Biochemist: The target is the sporulation protein SsgA from Streptomycetaceae: MLILRISLGEEVVGEVRTRFRFTAARPYEVLLTFHLGRPDEADWVFSRELLRDGLRALSGQGDVKLWPAYCPCHGSTLHLALESPHGSALLEASKPRVQAWLDRTYALVSEHQERHCGPTDAELAALLAEG

The starting nanobody, numbered sequentially along its chain, is: EVQLQASGGGLVQAGGSLRLSCAASGSVSRFLRVAWYRQSPGKERELVAKSQGGRTSYADSVKGRFTISNDAAKNTVDLQMNSLKPEDTAVYYCNAVVITLFGGLFGVQSVWGQGTQVTVSS

This is the structural model for those sequences.
Amino acid sequence: MLILRISLGEEVVGEVRTRFRFTAARPYEVLLTFHLGRPDEADWVFSRELLRDGLRALSGQGDVKLWPAYCPCHGSTLHLALESPHGSALLEASKPRVQAWLDRTYALVSEHQERHCGPTDAELAALLAEG
Amino acid sequence: EVQLQASGGGLVQAGGSLRLSCAASGSVSRFLRVAWYRQSPGKERELVAKSQGGRTSYADSVKGRFTISNDAAKNTVDLQMNSLKPEDTAVYYCNAVVITLFGGLFGVQSVWGQGTQVTVSS
Repeated sequence: MLILRISLGEEVVGEVRTRFRFTAARPYEVLLTFHLGRPDEADWVFSRELLRDGLRALSGQGDVKLWPAYCPCHGSTLHLALESPHGSALLEASKPRVQAWLDRTYALVSEHQERHCGPTDAELAALLAEG
Repeated sequence: EVQLQASGGGLVQAGGSLRLSCAASGSVSRFLRVAWYRQSPGKERELVAKSQGGRTSYADSVKGRFTISNDAAKNTVDLQMNSLKPEDTAVYYCNAVVITLFGGLFGVQSVWGQGTQVTVSS
């Protein structure tokens, strides 16, 4: 659970508690759950690769953009821009904390193991034949 | 669609009090910041009071006389104005930065209410 800062323009206007989640069953993706205020939550799913790349340089397109930055008050940060037809959000996270979390996911399922953790065509066919 | 409604203005004698309210409609999940501004004819709009993150701040000209507060029962943010002076005469506007939630997507936006007239007679 991390606390992300919410920005409007150049100003921080609030904070949101955010849970970063990963499961070995879906190693290509990460899930962020934003706790907006009970009972309100929002879930965002994007690729683990996008998060890795965004920690290094401006990455993403369309609905999600990530980039690293530096703030004198907070040090190294990761910026997240989320856009939709109904609104947008600009968020800031601790880059070291997100990097450490991401590193733990790669310790569970390495980049090489990603290609081998999904079902094979035979396994998927067997699952579909059962249903 | 988020809309703000500012209310509570009117005519009052110097030394009197008024309470303004700022209420949001629509799919607002949380207020991040509420601010009150005022504008007199021929002058620039000025920040009067701000509440953000549980902290409040005030313009020097109103400190000790104005208080921003929440009314959880009405889901409003109010401005209590005491010891009113003729120079407080203005149109008062509320502005809020809100989190909205629609269809599982959230956004953050700044929204303005329509003004409410406050007139303080001597």

How does it sit?

Structural biologist: It lies against a site made mostly of strands. CDR3 covers target residues including I6, F34, L36 and A89, while CDR1 reaches the target's V13, E11 and D40. All structures and binding effects here are computed, and only experiments could confirm them.

Biochemist: Take R30D with I99F. Binder R30 hydrogen-bonds to the backbone of target E15 and L36, and I99 rests on L36.

Structural biologist: The mutant underperforms the start in silico by a wide margin. F99 adds target I6 and V16, but D30 loses the hydrogen bonds. Aspartate cannot donate them as arginine does, though either mutation could be responsible.

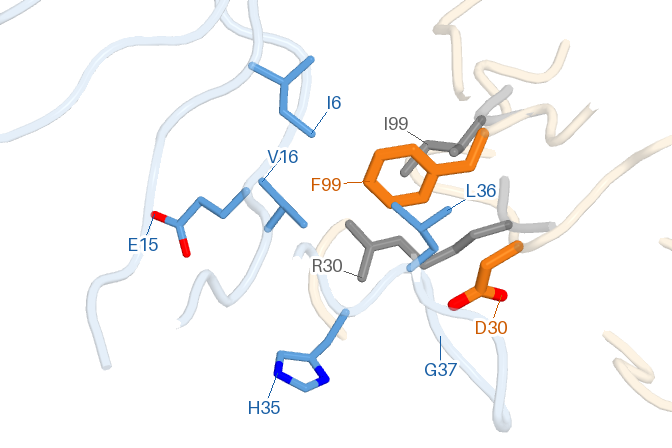
R30D and I99F beside target I6, E15, V16 and L36, with old side chains gray, new ones orange and target residues blue. Only one of the repeated predictions is pictured each time, with dashes for its possible hydrogen bonds; the text goes by what most predictions agree on, which may be fewer bonds.

Biochemist: What about F106M? The phenylalanine contacts target F34, L36, A42, L82 and A89.

Structural biologist: It outperforms the start in silico and becomes the reference, the design that further mutations build on. Methionine keeps all but L82, and binder L101 gains target E41 and A42. A flexible hydrophobic chain may let the loop settle closer.

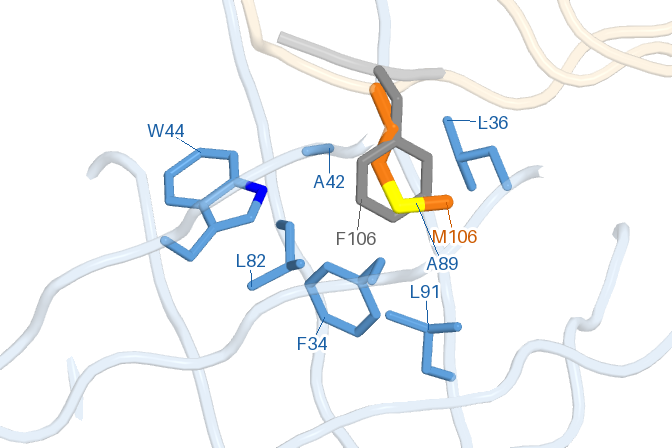
F106M among target F34, L36, A42, L82 and A89.

Biochemist: And S29G, where serine hydrogen-bonds to target D40?

Structural biologist: In silico, that underperforms. Glycine only grazes D40, and binder L101 and M106 lose some packing. A side chain here probably helps steady the interface.

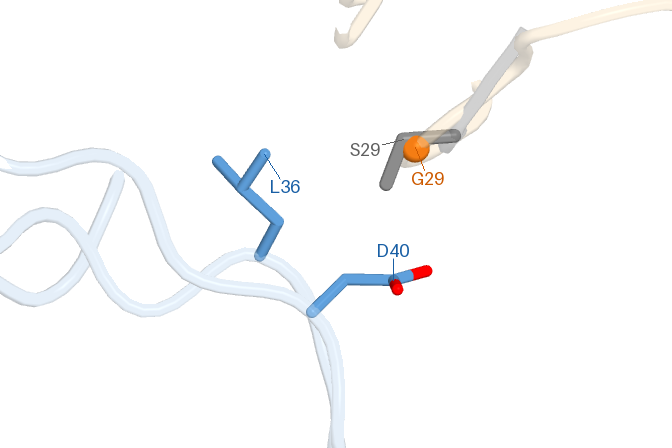
S29G near target L36 and D40.

Biochemist: How do L105Y and G107N fare together? L105 lies against target W44 and S84; G107 skims G87 and S88.

Structural biologist: They match the reference in silico and are not kept. Tyrosine adds target H86, and asparagine meets G87 and hydrogen-bonds to the S88 backbone, yet the extra contacts bring no clear benefit.

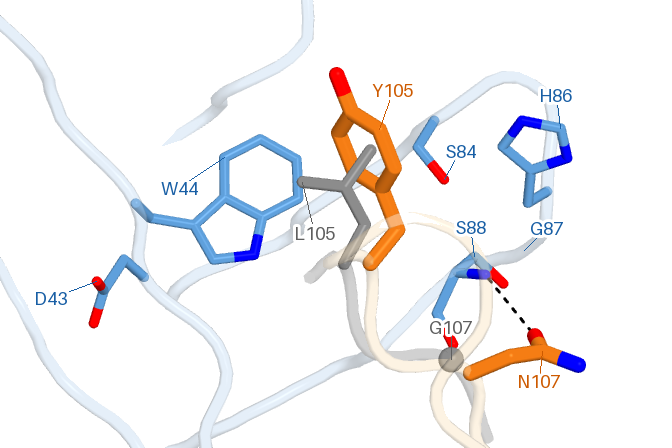
L105Y and G107N near target W44, S84, H86, G87 and S88.

Biochemist: And L105V, a smaller side chain by target W44 and S84?

Structural biologist: The mutant is level in silico, so leucine stays. Valine trades both contacts for target H86, suggesting that this spot accepts different hydrophobic shapes.

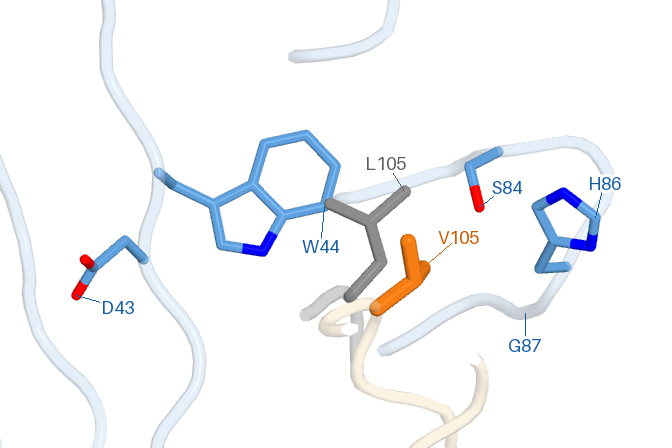
L105V near target W44, S84 and H86.

Biochemist: What does S29K do at the serine bonded to target D40?

Structural biologist: It makes no real difference in silico and is dropped. Lysine lies against D40 without the hydrogen bond, so that particular bond seems replaceable.

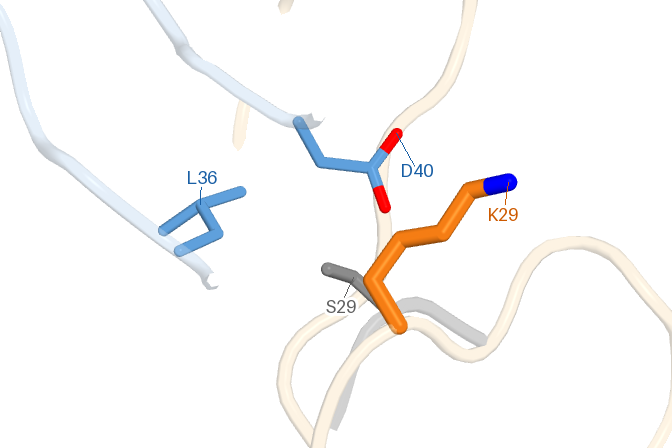
S29K beside target D40 and L36.

Biochemist: Consider I99Y with F102Q. I99 now touches target I6 and L36, and F102 touches H86.

Structural biologist: This pair badly underperforms in silico. Both positions keep their partners, and Y99 hydrogen-bonds to the target's E15 backbone, but binder R30 loses its own bond there. The ring may crowd the arginine, although the mutations are not separated.

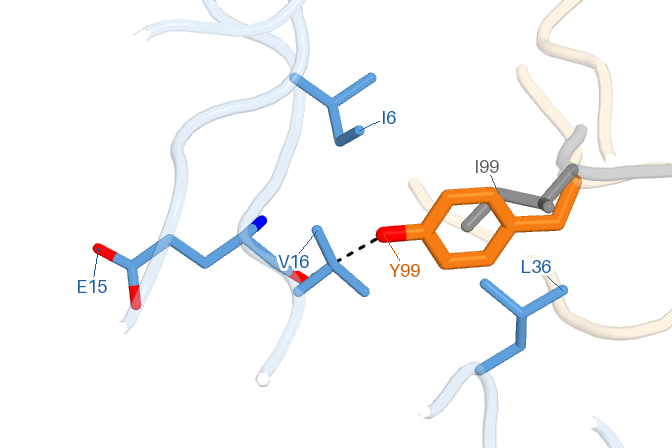
I99Y among target I6, E15, V16 and L36.

Biochemist: And L105W, again facing target W44 and S84?

Structural biologist: It ties in silico, leaving the reference unchanged. Tryptophan keeps both and adds target H86, so there appears to be room for bulk but little reward for it.

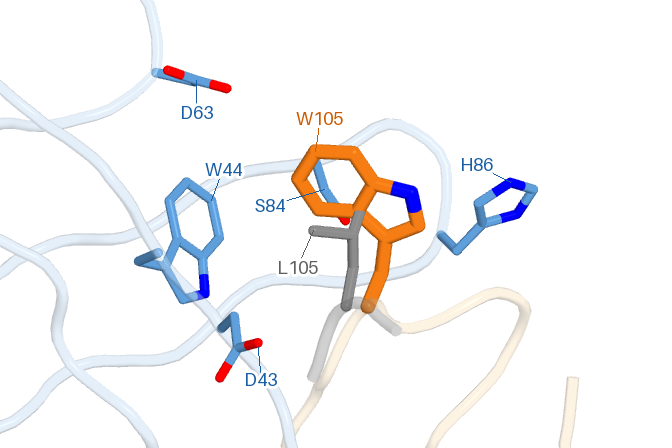
L105W near target W44, S84 and H86.

Biochemist: Suppose F102Q, at target H86, is paired with L105F, at W44 and S84.

Structural biologist: The mutant outperforms the reference in silico and replaces it. Q102 stays on H86, F105 spans all three, and binder R30 gains a bond to the target's L36 backbone. Neither mutation earns sole credit, and contacts don't explain why this succeeds where tyrosine and tryptophan tie. Glutamine's success in this pair does cast suspicion on I99Y in the earlier one.

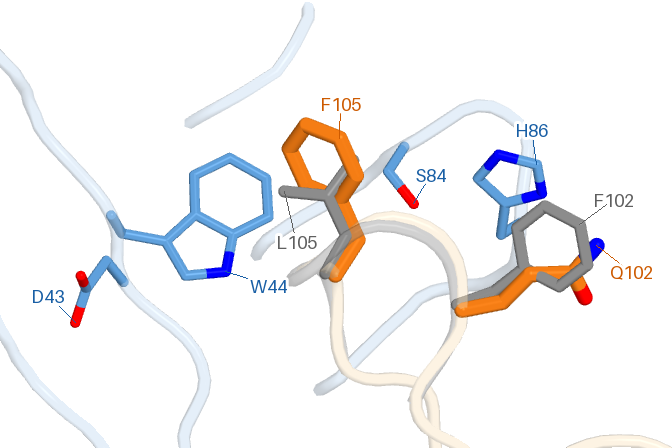
F102Q and L105F near target W44, S84 and H86.

Biochemist: What of G107L? That glycine scarcely meets target G87 and S88.

Structural biologist: It underperforms in silico. Leucine reaches target H86 and G87, but binder V108 loses its backbone bond to S88, and M106 leaves A42 and A89 for L91. Since asparagine was tolerated alongside L105Y, leucine's hydrophobic bulk may be what shifts the loop.

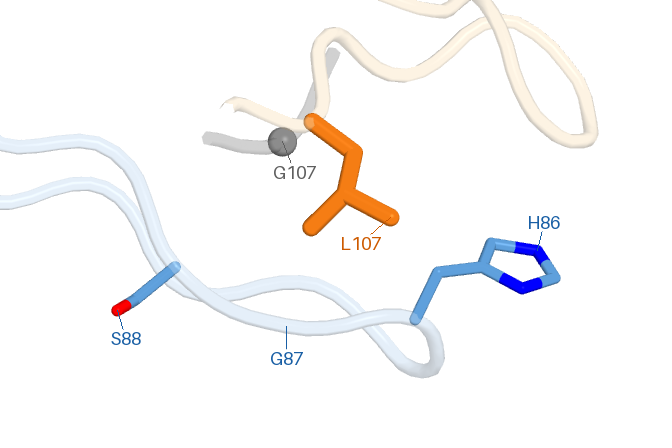
G107L beside target H86, G87 and S88.

Biochemist: Now L32D with Q102F. L32 sits on target I6 and V13, and Q102 on H86.

Structural biologist: In silico, the mutant underperforms heavily. F102 still touches H86, while D32 abandons both partners for target G14. A charge at a hydrophobic patch is the likely main cost, though the reversal at 102 may contribute.

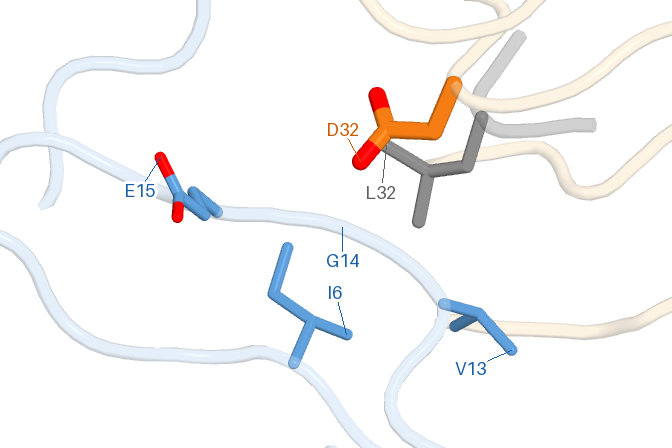
L32D near target I6, V13 and G14.

Biochemist: And S29V with G104I? Serine bonds to target D40; the glycine brushes E41, A42 and D43.

Structural biologist: Together they underperform in silico. V29 contacts target L36 and D40 without a hydrogen bond, and I104 hardly engages. Binder I99 loses target I6 and F105 loses W44, hinting at a displaced CDR3 from either mutation.

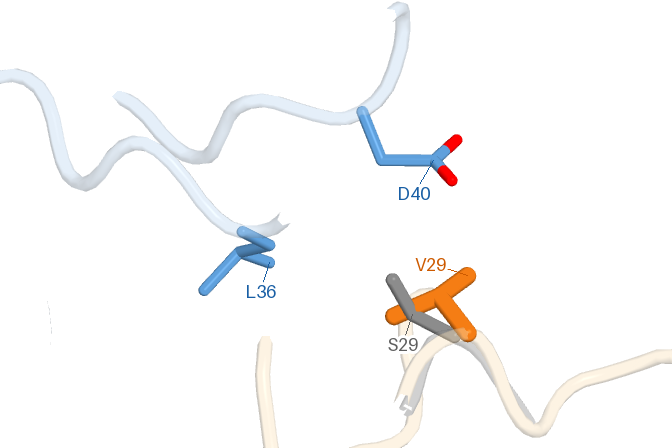
S29V beside target L36 and D40.

Biochemist: How does L32P do, at the leucine on target I6 and V13?

Structural biologist: It underperforms the reference in silico. Proline only skims V13 and G14. Like aspartate, it leaves the patch uncovered, which suggests that leucine's hydrophobic reach matters.

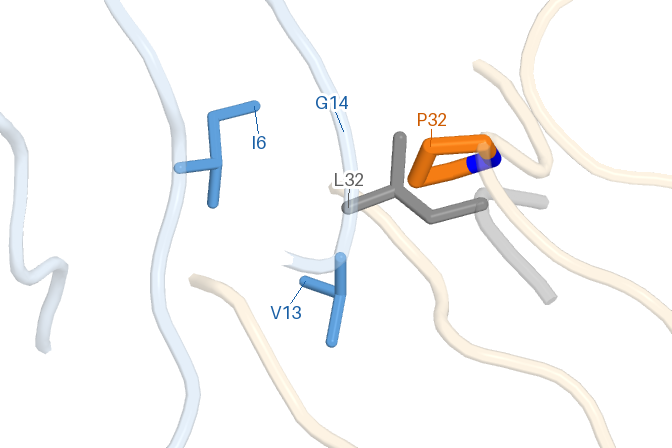
L32P near target I6, V13 and G14.

Biochemist: Take R33K with G104F. R33 forms a salt bridge with target E11, and G104 lies lightly by E41 to D43.

Structural biologist: The combination underperforms in silico. Lysine preserves the bridge, and phenylalanine merely grazes target A42. Both mutants with bulk at 104 fall behind, so glycine may suit the loop, but each carries another mutation.

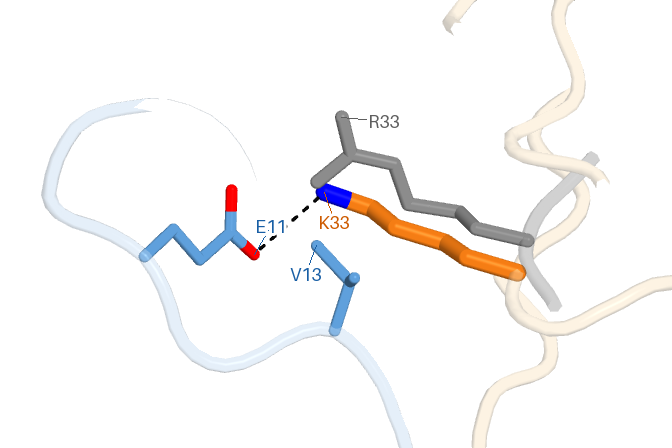
R33K near target E11 and V13.

Biochemist: And R33Y with F105S, changing the partner of target E11 and the ring on W44, S84 and H86?

Structural biologist: That mutant underperforms sharply in silico. Y33 has no lasting target contact, and S105 has just a hydrogen bond to S84. Losing the salt bridge, the hydrophobic cover or both could explain it.

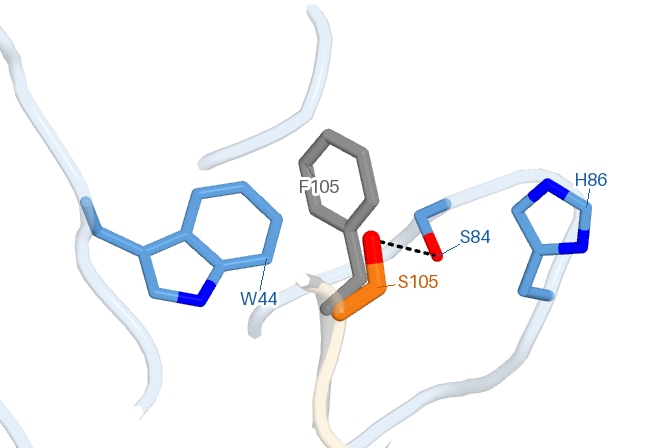
F105S near target W44, S84 and H86.

Biochemist: What about I99G, where isoleucine contacts target I6 and L36?

Structural biologist: In silico it underperforms. Glycine makes no stable contact and probably leaves a gap. With both aromatic replacements also in losing pairs, a medium-sized aliphatic residue seems the best fit.

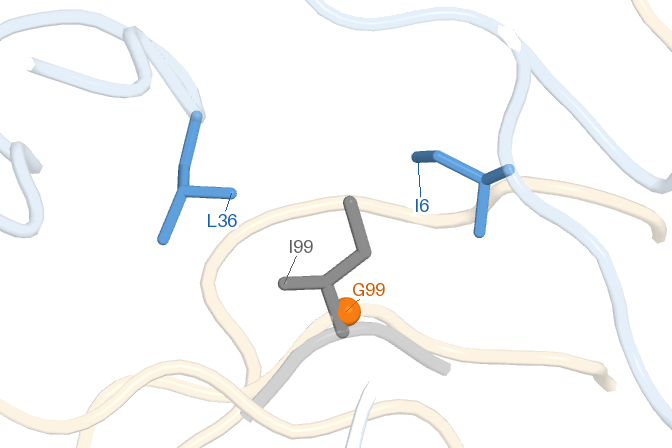
I99G near target I6 and L36.

Biochemist: Which design comes out best overall?

Structural biologist: The one carrying F102Q, L105F and F106M, which outperforms the start in silico and has an interface predicted with moderate confidence: EVQLQASGGGLVQAGGSLRLSCAASGSVSRFLRVAWYRQSPGKERELVAKSQGGRTSYADSVKGRFTISNDAAKNTVDLQMNSLKPEDTAVYYCNAVVITLQGGFMGVQSVWGQGTQVTVSS

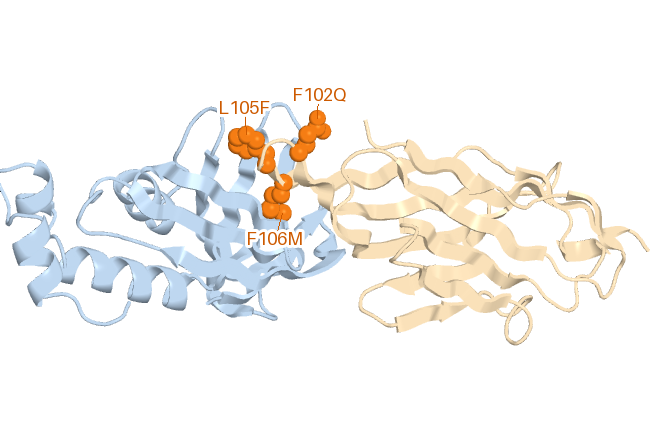
The final complex, with the target pale blue, the binder pale orange and side chains that differ from the start as orange spheres.

Biochemist: So what does this target want from a binder?

Structural biologist: The predictions favor aliphatic cover from binder L32 and I99 over target I6, V13 and L36, and flexible M106 against F34, L36, A42 and A89. Binder V97, L101 and V108 add packing but were never varied. Near target W44, S84 and H86, binder position 105 accepts several hydrophobic residues, with phenylalanine paired with Q102 doing best.

For polar contacts, they favor keeping binder R30 on the target backbone, R33 opposite E11, serine or lysine at 29 by D40, and V108's backbone bond to S88. They disfavor glycine at binder positions 29 and 99, proline at 32 and leucine at 107. On the weaker evidence of paired mutations, avoid aspartate at 30 or 32, rings at 99, bulk at 104, and tyrosine at 33 with serine at 105.